# A nanobody for an FMN-binding domain, edit by edit

Target, an FMN-binding domain protein from Fusobacteriaceae: MRKIDKIRRLGVVLFICSGIFTGFYEMATVLPEFKGKGQGFSGEVSVKVSMSGDEIKNIMVTSHGDTPEIAQMAIDNIIPEIIITQSIEVDDIGGATYTSRGIKEAVGNAIEKSKLL
Starting nanobody (VHH), the binder: QVQLQESGGGLVQAGGSLKLSCTASGLSISDYTLGWFRQIARKKREFVASIGTIDDRTNYLDSVKGRFIISRDDAKNTLYLQMNSLKPEDTAVYYCAAVRLRSGSDSWWASKYWGQGTQVTVSS

Structure prediction before any mutation:
Amino acid sequence: MRKIDKIRRLGVVLFICSGIFTGFYEMATVLPEFKGKGQGFSGEVSVKVSMSGDEIKNIMVTSHGDTPEIAQMAIDNIIPEIIITQSIEVDDIGGATYTSRGIKEAVGNAIEKSKLL
Amino acid sequence: QVQLQESGGGLVQAGGSLKLSCTASGLSISDYTLGWFRQIARKKREFVASIGTIDDRTNYLDSVKGRFIISRDDAKNTLYLQMNSLKPEDTAVYYCAAVRLRSGSDSWWASKYWGQGTQVTVSS
Repeated sequence: MRKIDKIRRLGVVLFICSGIFTGFYEMATVLPEFKGKGQGFSGEVSVKVSMSGDEIKNIMVTSHGDTPEIAQMAIDNIIPEIIITQSIEVDDIGGATYTSRGIKEAVGNAIEKSKLL
Repeated sequence: QVQLQESGGGLVQAGGSLKLSCTASGLSISDYTLGWFRQIARKKREFVASIGTIDDRTNYLDSVKGRFIISRDDAKNTLYLQMNSLKPEDTAVYYCAAVRLRSGSDSWWASKYWGQGTQVTVSS
């Protein structure tokens, strides 16, 4: 269960459609998702990025065309780094440079879409 | 049950040094991207430093580069932050965090764990 203090700054002025007290919280079970695409080694990398305000909450790689073992190495390292730093400005994974770039491009693409709202 | 516990905070004069520790239980830090964050007053938590699982890949907030050193000891399941040349602006509650993708057969998402924080106060 999320603590009220953690989401208070996001929902203090929000209004609710079905109950007064839920207007003080961001809807915790549904976060806006943004799709992004980038060029990997052998094809397109697609991602979904969940956002809470300006915070990246989750990144899911939905498809890629790269060698599974190499792609997995990039995924397992790049995604946690982006989440912990809150930035795509992280180095490529050695041995998986094109997959790393594809993921960063896709996440950047998704984040740019979140700013148009 | 996962637990991250910070220690090593305290009061130190400007120009001094302090070493923070974060000891994990319920997870093996060798599987996680690890980081330090700090929170000043009622502001957002600010990224300070991270260390990855491959080749000790590190990232630093620009204002701490050259002064702070993140490191880890997998045998002790402990993350460290060596803080040198401390400034009053470094005064904050420091938190450790651990992040990795949760494995499922077709799942790709991250889990993140936080410590409870340790106070660092740098006096002028």

Residues are numbered straight along each chain, not by an antibody scheme. Both the structures and the outcomes here are computed, not measured: each effect is read from how a structure prediction model scores the interface.

The site on the target has three parts. A helical stretch from I75 to T85 offers greasy residues (I75, I79, I83, I84) along with P80 and the acidic E81. Beside it lie a strand, K57 to V61, and an acidic loop, V90 to I93, which includes D91 and D92.

In the starting model, the binder's CDR3 covers the greasy part: V99 lies against P80, I83 and I84, L101 against I75 and I79, and W108 and W109 against M60 on the strand. In CDR1, T33 touches P80, E81 and I84. In CDR2, T53 hydrogen-bonds to N77, N59 to E81, and R57 forms a salt bridge with E81 while reaching the acidic loop. Framework residues F37 and F47 rest on I84 and T85.

Each mutant below is compared with the running best, which changes only when a mutant beats it.

## R57H with K112M

What happens when the CDR2 arginine becomes histidine and a lysine late in CDR3 becomes methionine?

Prediction: this mutant is less likely to bind, by the model, so the starting design remains the running best. R57 pairs its charge with E81 and hydrogen-bonds to the backbone of D91 and D92. H57 keeps hydrogen bonds to all three but not the salt bridge. M112 gains contact with I84, while the pose shifts and L101 loses I75. Histidine is mostly uncharged at neutral pH, which probably suits this acidic corner less well, though the two edits can't be separated.

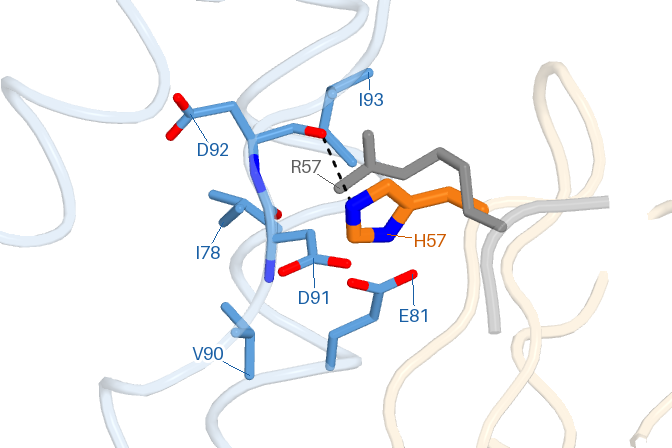
Close-up of R57H, with the old side chain in gray, the new one in orange, and target residues I78, E81, V90, D91, D92 and I93 in blue. These views use one predicted model apiece and draw its polar contacts as dashes; the text follows the consensus of the predictions, so the two can differ.

## L101E with W108F

Can CDR3 take a glutamate in place of L101 if W108 also becomes phenylalanine?

Prediction: binding is expected to diminish greatly, and the running best stands. L101 sits against I75 and I79, and W108 against M60, Q72 and I75. For the mutant, the model settles on no trustworthy arrangement, so there are no new contacts to read. A likely factor is the negative charge of E101, a poor match for isoleucines, but the pair was only tried together.

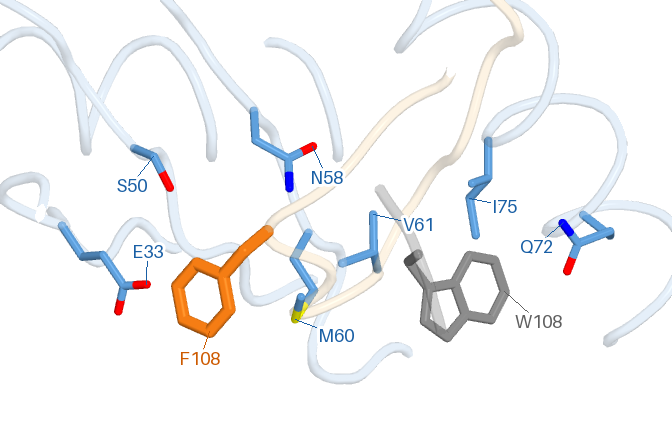
Close-up of W108F, laid onto the earlier design's pose, with target residues E33, S50, N58, M60, V61, Q72 and I75.

## A110V

What does a slightly larger greasy side chain do at position 110, near the end of CDR3?

Prediction: the edit is predicted to boost binding, and A110V joins the running best. A110 contributes a hydrogen bond from its own backbone to N58. V110 gives that up and lies against I83 instead. Valine has more hydrophobic surface than alanine, which may be worth more beside an isoleucine than the lost hydrogen bond.

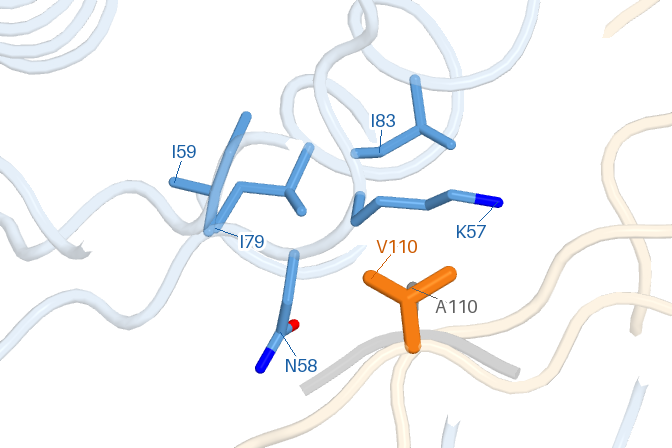
Close-up of A110V, with target residues K57, N58, I59, I79 and I83.

## I54W

Would a large aromatic ring in CDR2 improve on isoleucine at position 54?

Prediction: by the model, the tryptophan mutant is less likely to bind, and it is set aside. I54 touches N77. W54 still does, and adds M73 and I93. On contacts alone this looks like a gain, so they don't explain the result.

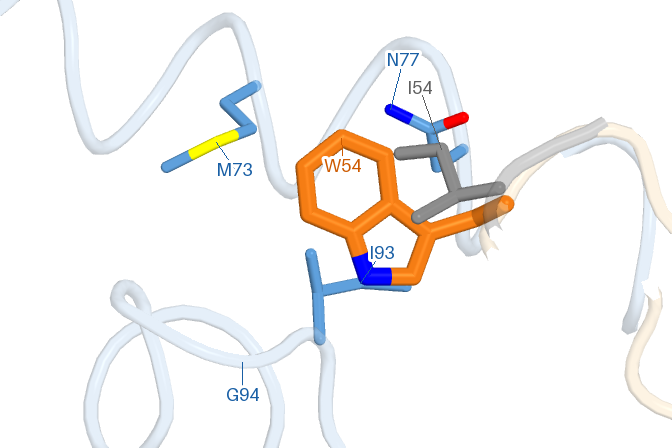
Close-up of I54W, with target residues M73, N77, I93 and G94.

## S50T

Does one extra methyl group help at position 50, at the start of CDR2?

Prediction: no, the edit is predicted to diminish binding, and S50 stays. The serine lies close to I84 and T85 without firm contact. T50 does settle against I84, but nearby N59 loses its contact with T85. The added bulk may cost more in its surroundings than it earns.

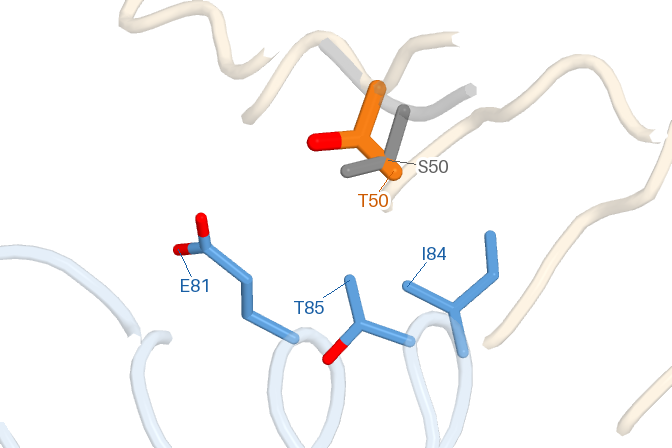
Close-up of S50T, with target residues E81, I84 and T85.

## D106G with W108Q

What if CDR3 trades an aspartate for glycine and its W108 for a polar glutamine?

Prediction: this double mutant is more likely to bind, by the model, and becomes the running best. D106 has no steady target contact, and neither does G106. W108 rests on M60 and I75. Q108 keeps M60, loses I75, and gains two hydrogen bonds: one from its own backbone to N58, one from its side chain to the backbone of I59. V110 also comes to rest on N58. A polar side chain that can hydrogen-bond plausibly suits this strand, but the share owed to D106G is unknown.

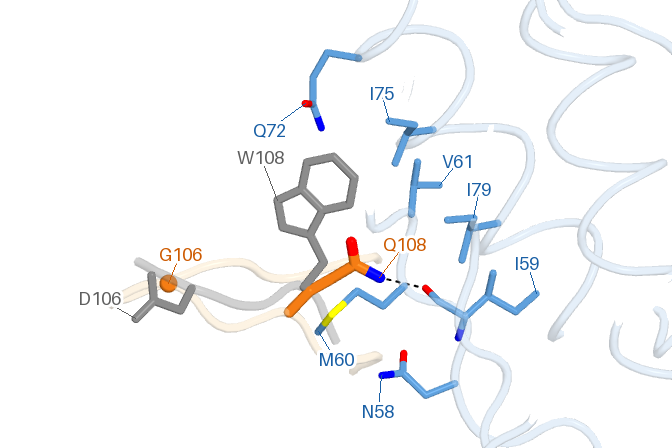
Close-up of W108Q and D106G, with target residues N58, I59, M60, V61, Q72, I75 and I79.

## Q108P

Can proline stand in for the glutamine now at position 108?

Prediction: the proline mutant is predicted to bind less well, so Q108 is kept. P108 still touches M60, but both hydrogen bonds, to N58 and to the backbone of I59, are gone. Proline's side chain has no polar group to replace the one glutamine used, which probably accounts for part of the drop.

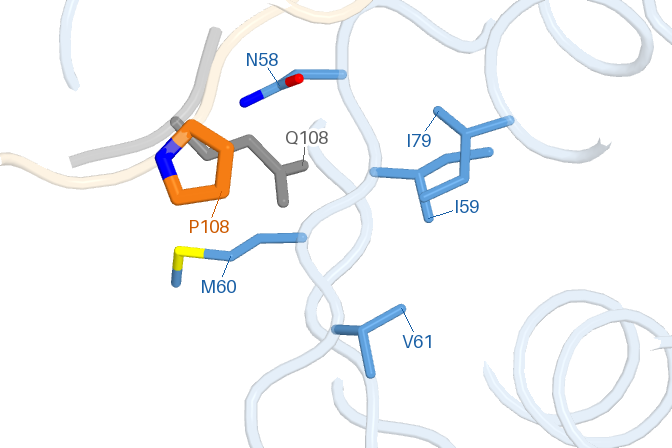
Close-up of Q108P, with target residues N58, I59, M60, V61 and I79.

## R100G with S111I

How does CDR3 fare when R100 shrinks to glycine and S111 becomes isoleucine?

Prediction: the model expects stronger binding from this pair, and both edits join the running best. R100 only grazes P80, and G100 has no steady contact. S111 has none either, whereas I111 lies against I83. Elsewhere, S50 now rests on I84, and W109 gains D76 and a backbone-to-backbone hydrogen bond with I59. In exchange, L101 loses I75 and I79, and Q108 loses its backbone hydrogen bond to N58. Greasy I111 meeting greasy I83 is a reasonable part of the explanation, though R100G may contribute too.

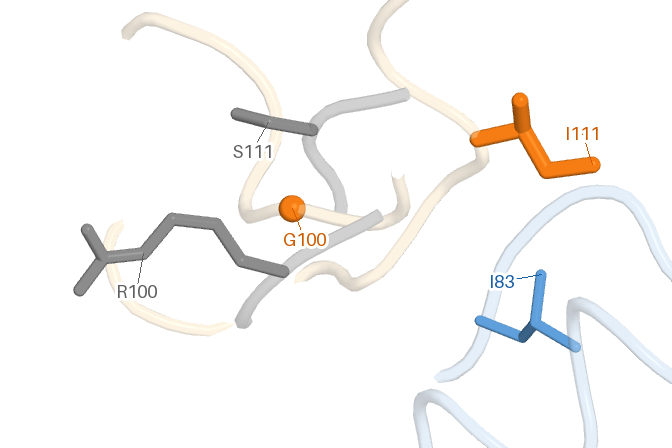
Close-up of S111I and R100G, the old binder laid onto the new pose, with target residue I83.

## T33A with V99Y

Can CDR1 give up its threonine while V99 in CDR3 grows into a tyrosine?

Prediction: binding is predicted to drop sharply, and the running best is unchanged. T33 touches P80 and I84, while V99 touches P80, I83 and I84, so both edits fall on the same greasy patch. The model finds no reliable pose for the mutant. Tyrosine is much larger than valine and may not fit there, but nothing here separates its effect from that of T33A.

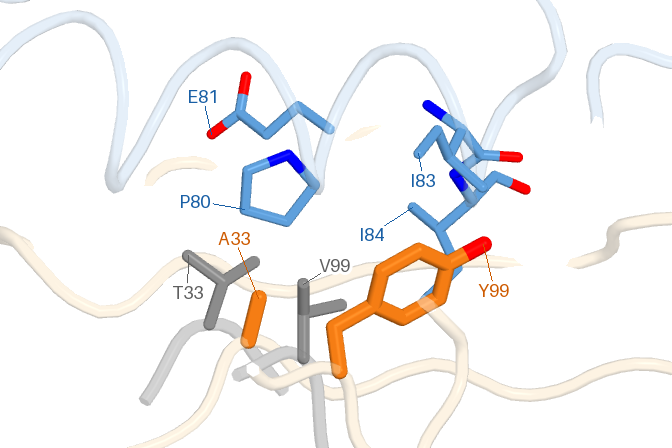
Close-up of V99Y and T33A, with target residues P80, E81, I83 and I84.

## R57S

What is left at position 57 if the arginine becomes a short, neutral serine?

Prediction: this mutant is less likely to bind, by the model, and R57 stays. The salt bridge with E81, the hydrogen bonds to the backbone of D91 and D92, and the contacts with D91 and I93 all disappear, leaving S57 only loosely near E81. Serine has neither the charge nor the length of arginine, and as a lone edit it ties the predicted loss to this position.

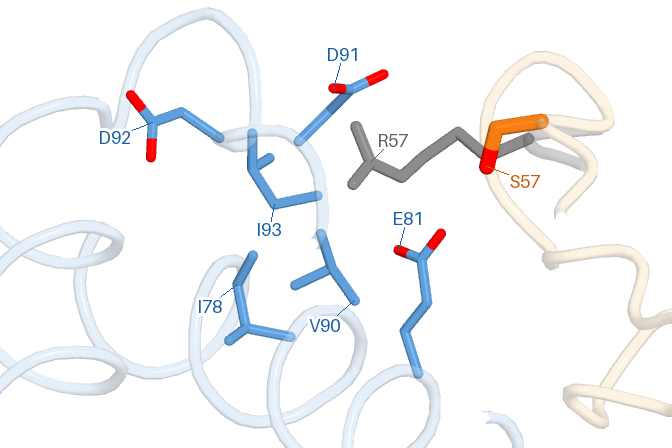
Close-up of R57S, with target residues I78, E81, V90, D91, D92 and I93.

## S50R with I111L

Could a second arginine in CDR2 help, alongside a switch from isoleucine to leucine at 111?

Prediction: the combination is predicted to diminish binding, and neither edit is kept. R50 does form a salt bridge with E81 and touches I84 and T85. However, L111 loses I83, the pose shifts, N59 loses both E81 and T85, and F47 loses I84. L101 regains I75 and I79, and T33 gains E81. The new charge pair seems not to repay the disruption, though the edits can't be judged apart.

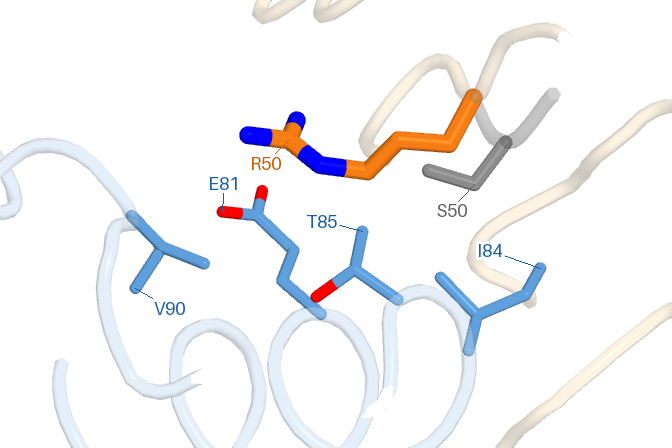
Close-up of S50R, with target residues E81, I84, T85 and V90.

## V99R

Will position 99 in CDR3 accept a long, charged side chain?

Prediction: the model expects far weaker binding, and V99 remains. The valine lies against P80, I83 and I84, and with arginine there the model gives no dependable pose. A positive charge facing this greasy patch is the likely problem, and here there is no second edit to share the blame.

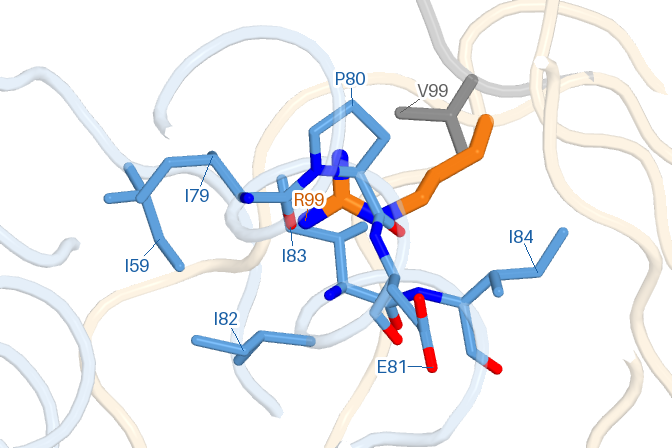
Close-up of V99R, laid onto the earlier design's pose, with target residues I59, I79, P80, E81, I82, I83 and I84.

## T33F with V110I

Do larger greasy side chains help at position 33 in CDR1 and position 110 in CDR3?

Prediction: together they make the mutant less likely to bind, by the model, so the running best holds. F33 keeps P80 and gains N77 and E81, but loses I84. I110 touches N58, just as V110 does. Q108 gains N58, while R57 loses I93. These mixed changes don't clearly explain the result.

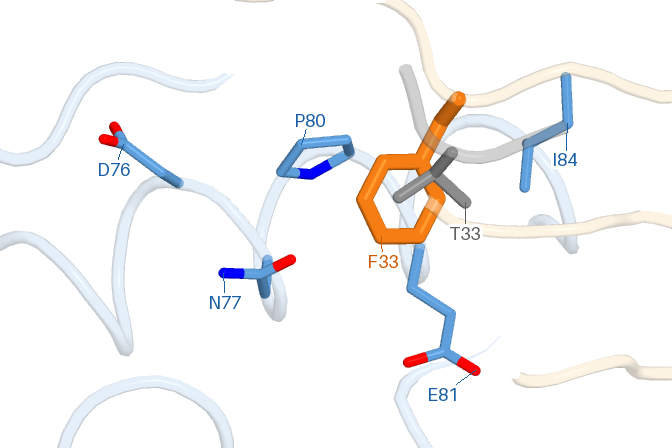
Close-up of T33F, with target residues D76, N77, P80, E81 and I84.

## T53I with N59D

What if CDR2 swaps a polar threonine for isoleucine and N59 for a negatively charged aspartate?

Prediction: binding is expected to fall steeply, and both edits are dropped. T53 hydrogen-bonds to N77, and N59 hydrogen-bonds to E81 and touches T85. In the mutant, the binder lands elsewhere on the target: I53 meets E33, F34, K35 and K48, and D59 meets T29 and V30. Aspartate would probably repel E81, which may help push the binder off the site, but T53I could matter as well.

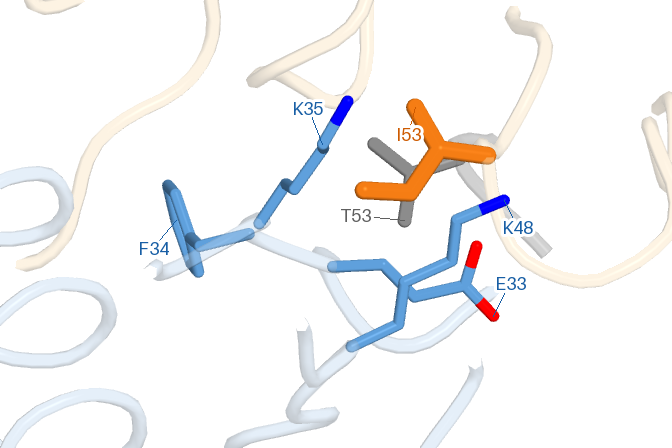
Close-up of T53I, the old binder laid onto the new pose, with target residues E33, F34, K35 and K48.

## T33S with G35S

Does CDR1 work as well with serine at both 33 and 35?

Prediction: it does not; the pair is predicted to weaken binding, and the running best stands. S33 keeps P80 but loses I84, which S35 now touches instead. T53 gains a hydrogen bond from its backbone to N77, I54 gains M73, and W109 gains I75. Against that, N59 loses T85 and V99 loses I83. Serine lacks threonine's methyl group, so a little greasy contact is probably lost at 33, but the contacts leave the balance uncertain.

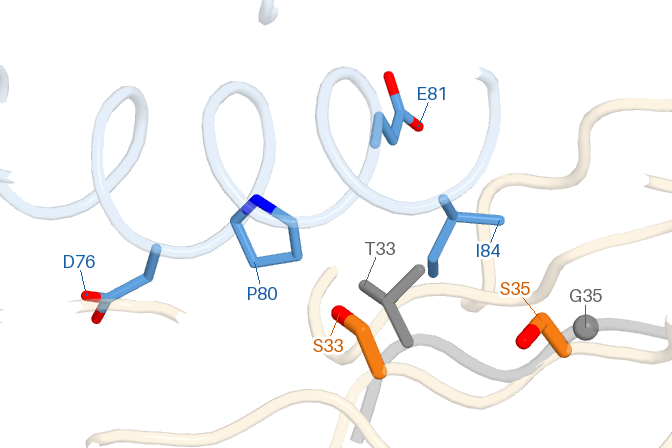
Close-up of T33S and G35S, with target residues D76, P80, E81 and I84.

## The overall best

The best design carries A110V, D106G, W108Q, R100G and S111I, and the model rates it far more likely to bind than the start.

Final nanobody: QVQLQESGGGLVQAGGSLKLSCTASGLSISDYTLGWFRQIARKKREFVASIGTIDDRTNYLDSVKGRFIISRDDAKNTLYLQMNSLKPEDTAVYYCAAVGLRSGSGSQWVIKYWGQGTQVTVSS

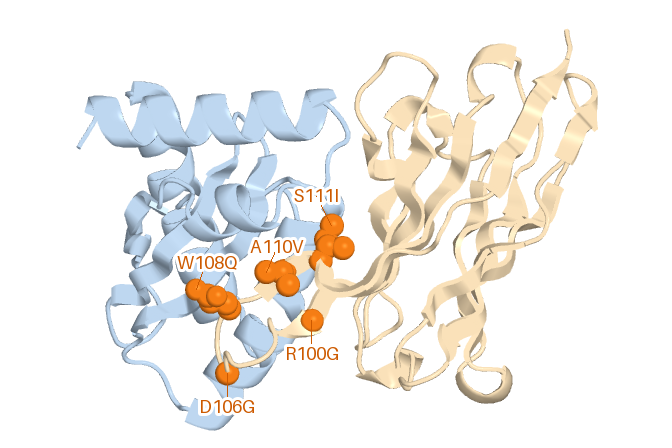
The whole final complex, target in pale blue and binder in pale orange, with the side chains that differ from the start as orange spheres.

## What this target wants from a binder

At the acidic corner of E81, D91 and D92, the predictions favor arginine at position 57. Serine alone is predicted to be worse, and so is histidine when paired with K112M. Nearby, they favor keeping neutral N59 and polar T53, though these were only changed together.

Over P80, I83 and I84, they favor a compact greasy residue at 99. Arginine is strongly disfavored there, and tyrosine did badly alongside T33A. Threonine looks best at 33, since alanine, phenylalanine and serine all came out worse, each with a partner edit. Small S50 is preferred to threonine, and to arginine in a pair, and I54 is preferred to tryptophan.

Late in CDR3, valine beats alanine at 110, and isoleucine looks good at 111, with the caveat that R100G came with it. At 108, beside the strand, glutamine is favored over proline, and over tryptophan when D106G is present. L101 is best left greasy, on the weaker evidence of one paired edit.

What to avoid, then, is charge against the isoleucines, loss of the positive charge facing E81, and the assumption that more contact means better binding: W54 touched more of the target and was still predicted to be worse.